# Fitting an antibody to PTS sugar transporter subunit IIB

How can one binding surface satisfy acidic side chains, hydrophobic patches and exposed backbone all at once? Polar groups need partners to replace the water they lose, while nonpolar ones need a close fit. This site on PTS sugar transporter subunit IIB from Bacillota presents that mixture, across helices and loops, to an antibody Fv.

Target sequence: MKIVLICYAGMSTSLLVNKMKKVAEERNLVLDIDAYAASEIHDVLDSVDVVLLGPQARYALNEVKKITDPKGIPAAVIDSVVYGLMNAKAVLDMALELIQNK

Starting design: VH: QVQLVQSGAEVKKPGASVKVSCKASGYTFNIDSIHWVRQAPGQGLEWMGRILIVIGSTKYAPRLQDRVTMTRDTSTSTVYMELSSLRSEDTAVYYCARKDLKTQGFYWGQGTTVTVSS VL: DVVMTQSPLSLPVTLGQPASISCKSSQSVQYSDVISYLHWFQQRPGQSPRRLIYKASNRDSGVPDRFSGSGSGTDFTLKISRVEAEDVGVYYCMQTRHDPYTFGQGTRLEIK

All structures and changes in binding described here are computed, not measured. Binder residues carry the label VH or VL and are numbered sequentially along each chain, not by an antibody scheme. Each mutant is made from and compared with the current lead, initially the starting design.

## 1. VH I31T and VL S32D

Q: Would the mutant with VH I31T and VL S32D bind less well than the starting design?

A: Yes, it is predicted to bind far less well. VH I31 originally rests against target M1 and L29, and VL S32 against target D69. The mutant cannot be placed reliably, so lost hydrophobic contact and repulsion between aspartates are only possibilities.

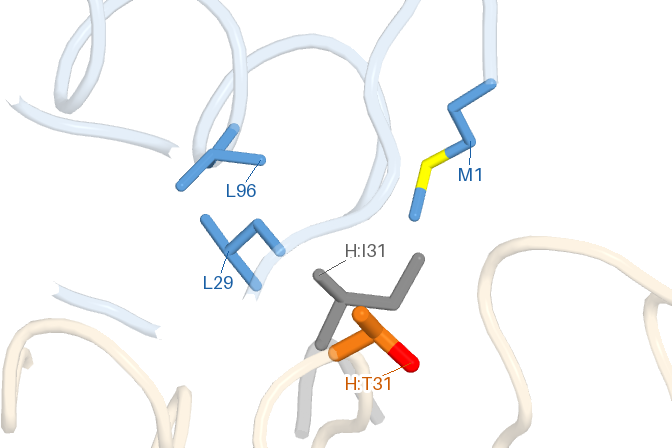
VH I31T near target M1, L29 and L96, with the old side chain gray, the new one orange and target residues blue. Only one of the repeated predictions is pictured each time, with dashes for its possible hydrogen bonds; the text counts only contacts that most of the models share.

## 2. VH S33A/L101Y

Q: Is VH S33A/L101Y a neutral change for binding?

A: No, it is predicted to be beneficial, and this mutant becomes the current lead. VH A33 hydrogen-bonds to target Q100 through its own backbone, replacing the serine's bond. VH L101 touches target M1, I99 and Q100; tyrosine contacts M1, D49 and I99 and hydrogen-bonds to the M1 backbone. A ring with a hydroxyl plausibly suits this mixed patch, but neither substitution is tested alone.

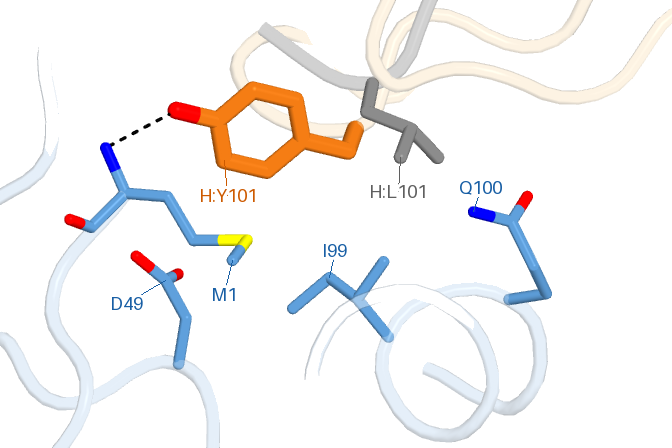
VH L101Y with target M1, D49, I99 and Q100.

## 3. VH F29Y/V54W

Q: Does VH F29Y/V54W reduce binding?

A: Yes, predicted binding drops sharply. In the current lead, VH F29 lies against target N28 and VH V54 against target L29. Tryptophan may be too bulky here, but the mutant yields no dependable structure to confirm it.

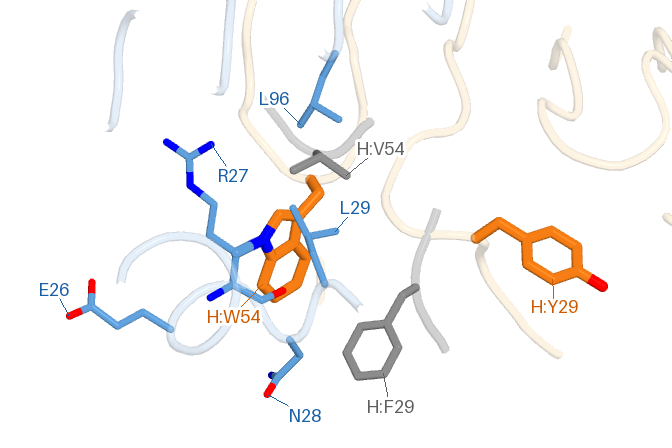
VH F29Y/V54W with target E26, R27, N28, L29 and L96.

## 4. VH A33Q/L52V

Q: If we make VH A33Q/L52V, do we lose affinity?

A: Yes, computed affinity falls steeply. VH Q33 bonds to both the side chain and backbone of target Q100, while shortening VH L52 keeps contact with Q100 but gives up target E97. The lost packing, or the cost of accommodating glutamine, may outweigh the new bonding.

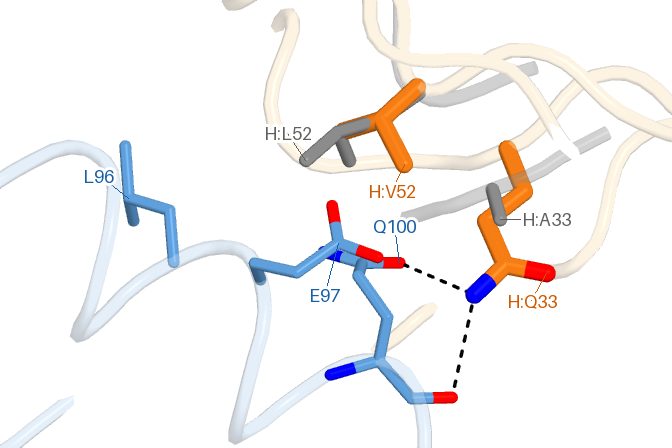
VH A33Q/L52V with target L96, E97 and Q100.

## 5. VH K99Q

Q: Is VH K99Q bad news for binding?

A: Yes, predicted binding suffers badly. The lysine hydrogen-bonds to the backbone of target K102, whereas glutamine only grazes target Q100. Lysine's reach and positive charge probably suit the backbone oxygens at this end of the target chain.

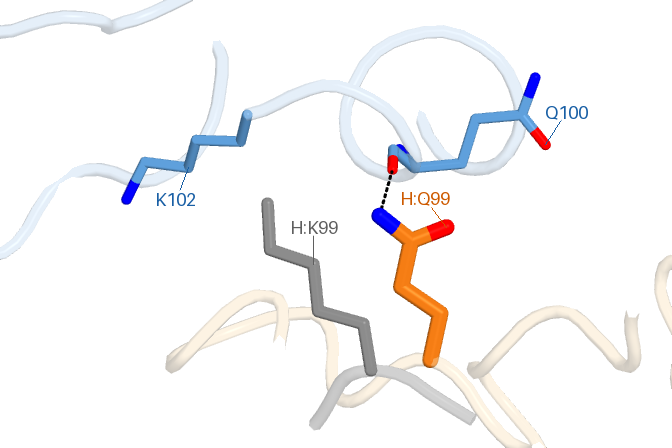
VH K99Q with target Q100 and K102.

## 6. VH L52E and VL I35Y

Q: Would the mutant with VH L52E and VL I35Y bind less well than the current lead?

A: Yes, far less well in the prediction. Beforehand, VH L52 sits against target E97 and Q100, and VL I35 brushes target D69 through G72. Glutamate might repel target E97, but the mutant's placement is uncertain and either substitution could be responsible.

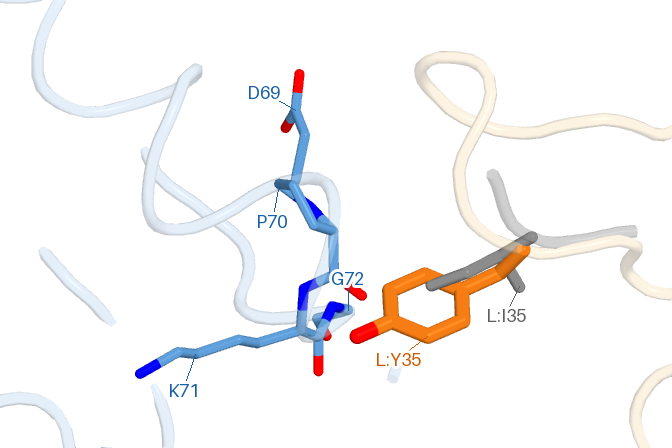
VL I35Y, overlaid on the earlier design's pose, with target D69, P70, K71 and G72.

## 7. VH R50Y/I55Q

Q: Is VH R50Y/I55Q neutral as far as binding goes?

A: No, it is predicted to be highly detrimental. VH R50 forms a salt bridge with target E97, and VH I55 leans on target D93 and E97. Tyrosine cannot supply arginine's charge, although without a trustworthy model of the mutant the cause stays open.

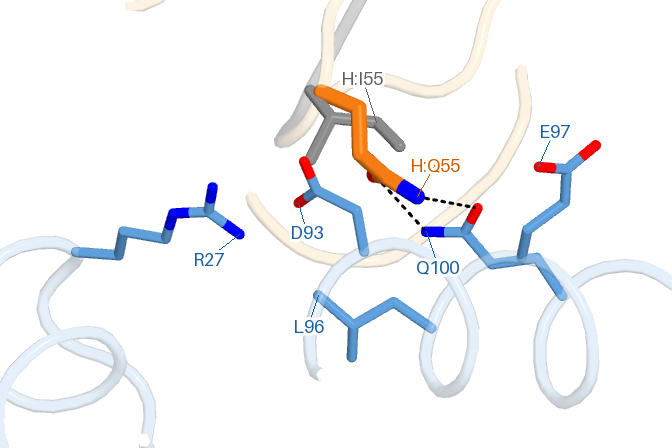
VH I55Q with target R27, D93, L96, E97 and Q100.

## 8. VH I53P

Q: Does VH I53P reduce binding?

A: No, it increases predicted binding and is carried forward. Neither residue makes lasting contact with the target, so contacts do not explain the gain. Proline may steady CDR-H2, whose neighboring residues do touch the target.

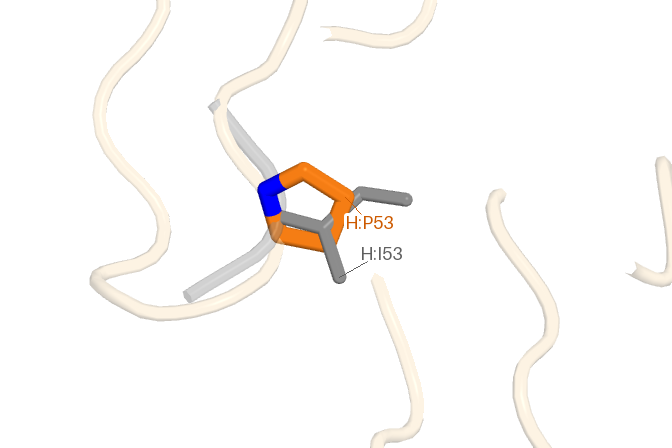
VH I53P, with no target residue close enough to draw.

## 9. VH R50P

Q: If we make VH R50P, do we lose affinity?

A: Yes, predicted affinity falls a long way. The salt bridge to target E97 disappears, and proline offers no consistent contact in return. It may also distort the local backbone.

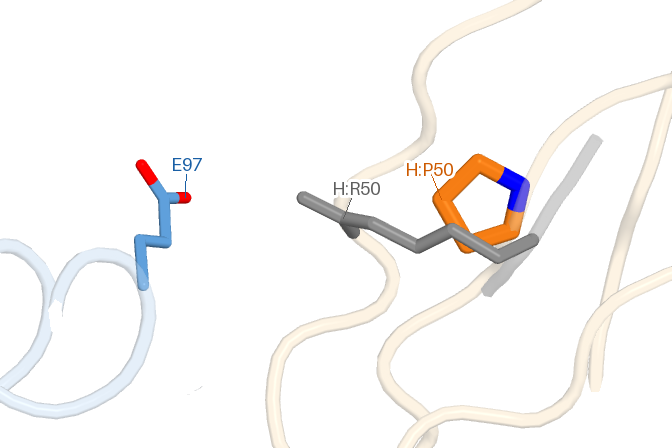
VH R50P with target E97.

## 10. VH Q104G and VL V34T

Q: Is VH Q104G with VL V34T bad news for binding?

A: No, good news: predicted binding rises, and both substitutions join the current lead. Glycine gives up the packing and backbone hydrogen bond that VH Q104 makes with target K102. Where VL V34 simply touches target P70, the similarly sized threonine hydrogen-bonds to its backbone. That bond or a freer CDR-H3 could help, but their effects are not separated.

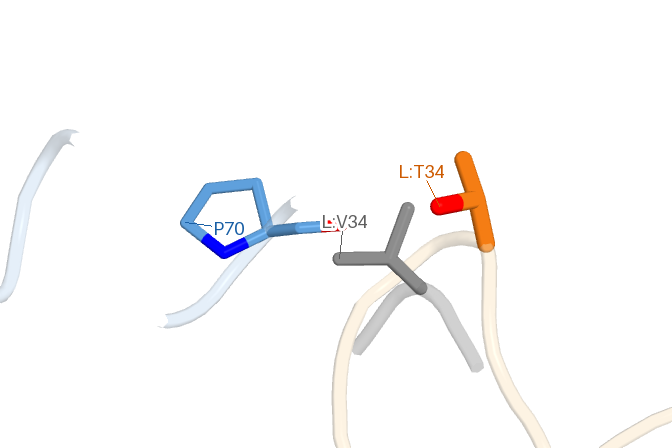
VL V34T with target P70, the earlier binder overlaid on the mutant's pose.

## 11. VH D32Y

Q: Would the VH D32Y mutant bind less well than the current lead?

A: Yes, it is expected to bind much less well. Both residues only skim target Q100. Elsewhere, VH L52 gains contact with target E97, but VH V54 leaves target L29 and VH Y101 loses its bond to the target M1 backbone. The larger ring may unsettle neighboring loops.

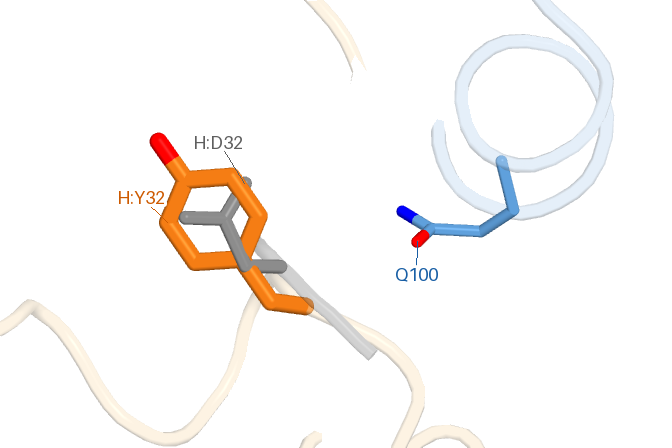
VH D32Y with target Q100.

## 12. VH S57R

Q: Is VH S57R a neutral change for binding?

A: No, it is computed to be detrimental. Arginine replaces serine's hydrogen bond to target E97 with salt bridges to D93 and E97. VL Y31 gains a bond to the target I73 backbone, while VH Y101 loses its bond to target M1. Accommodating the long side chain may cost more than the charge pairing returns.

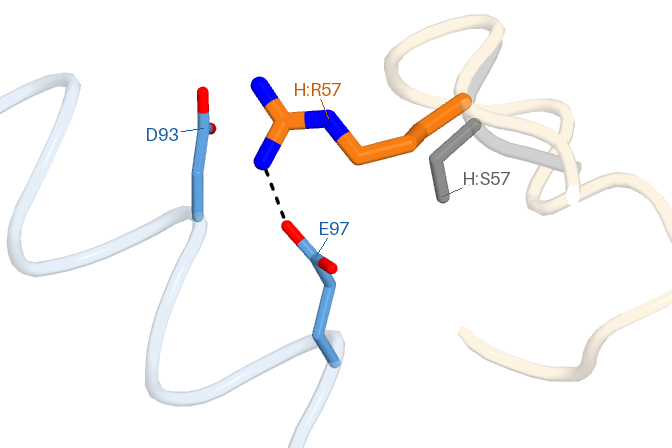
VH S57R with target D93 and E97.

## 13. VH R50G/S57R

Q: Does VH R50G/S57R reduce binding?

A: Yes, it reduces predicted binding. The salt bridge to target E97 passes from VH position 50 to 57, and VH A33 gains packing against target Q100. However, VH I31 loses target L29 and L96, and VH K99 loses its bond to target K102. The decline is milder than with VH R50P, perhaps because the new arginine partly compensates or glycine is less disruptive.

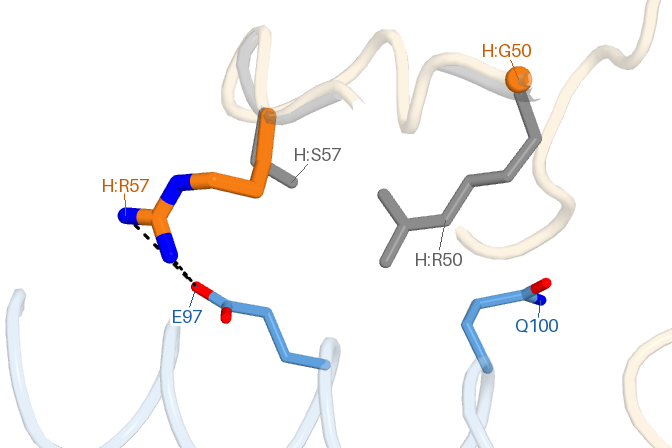
VH R50G/S57R with target E97 and Q100.

## 14. VH K99Q and VL T34L

Q: If we make VH K99Q and VL T34L, do we lose affinity?

A: Yes, modelled affinity falls sharply. The bonds from VH K99 to the target Q100 and K102 backbone vanish, as does that from VL T34 to target P70, and packing shifts elsewhere. VH K99Q already gives a large predicted loss in mutant 5, so leucine's share is unclear.

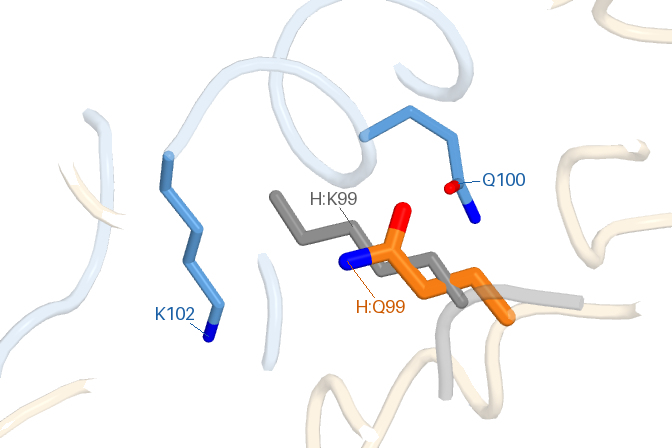
VH K99Q with target Q100 and K102.

## 15. VL K55Q

Q: Is VL K55Q bad news for binding?

A: No, predicted binding is about the same, and the current lead stays unchanged. Neither side chain engages the target consistently, which probably explains the tolerance.

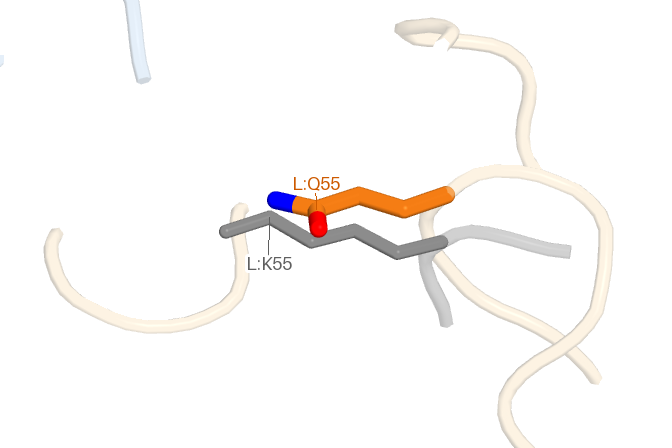
VL K55Q, with no target residue close enough to draw.

## 16. VH S57Y and VL Y37L

Q: Would the mutant with VH S57Y and VL Y37L bind less well than the current lead?

A: Yes, it is predicted to bind far less well. VH Y57 lies against target D93 and E97, hydrogen-bonding to D93 instead of E97, and the VH R50 salt bridge is lost. VL L37 still touches target K102, as the tyrosine does. Crowding around target E97 is plausible, though neither substitution is isolated.

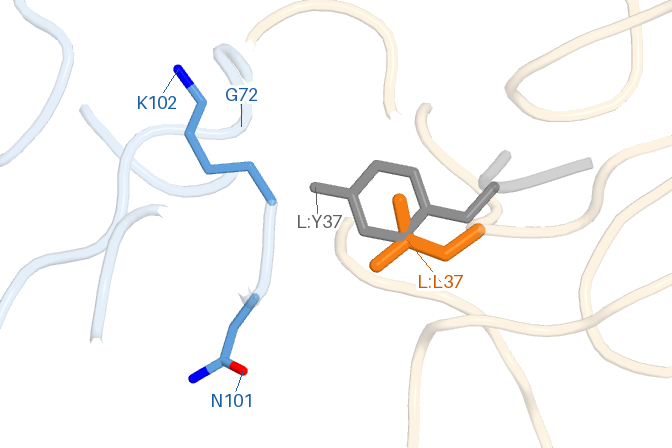
VL Y37L with target G72, N101 and K102.

## The final design

The best design is mutant 10, which carries VH S33A/I53P/L101Y/Q104G and VL V34T. It is predicted to bind far better than the starting design, with moderate confidence in the modelled interface.

Final sequence: VH: QVQLVQSGAEVKKPGASVKVSCKASGYTFNIDAIHWVRQAPGQGLEWMGRILPVIGSTKYAPRLQDRVTMTRDTSTSTVYMELSSLRSEDTAVYYCARKDYKTGGFYWGQGTTVTVSS VL: DVVMTQSPLSLPVTLGQPASISCKSSQSVQYSDTISYLHWFQQRPGQSPRRLIYKASNRDSGVPDRFSGSGSGTDFTLKISRVEAEDVGVYYCMQTRHDPYTFGQGTRLEIK

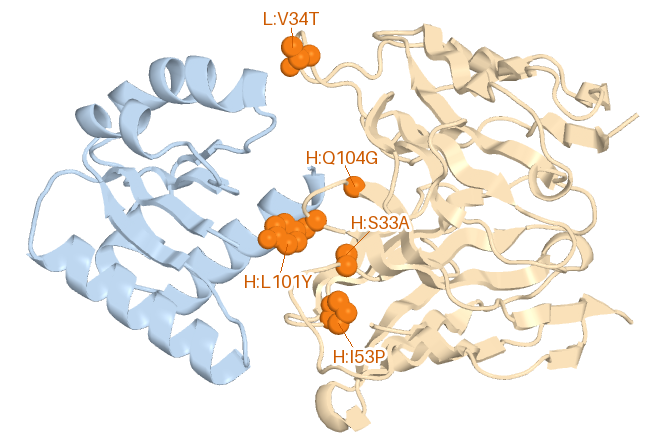
The final complex, with the target pale blue, the binder pale orange and side chains that differ from the start as orange spheres.

## What this target wants

The predictions favor hydrogen-bond donors facing exposed target backbone: VH K99 at target Q100 and K102, VH Y101 at target M1, and VL T34 at target P70. Only the lysine is tested alone; the others arrive alongside the small residues VH A33 and VH G104.

At target E97, they favor a positive VH R50 beside a small, polar VH S57. Aliphatic VH I31, L52, V54 and I55 cover the surface around target M1, L29, D93 and L96, while VH P53 appears to help indirectly.

They argue against shortening and neutralizing VH K99, removing VH R50, or adding bulk at VH positions 32 and 57. Polar replacements for the aliphatic VH contacts also fare poorly, though only paired substitutions test them. A new bond alone is no assurance of better predicted binding, especially when existing contacts are lost.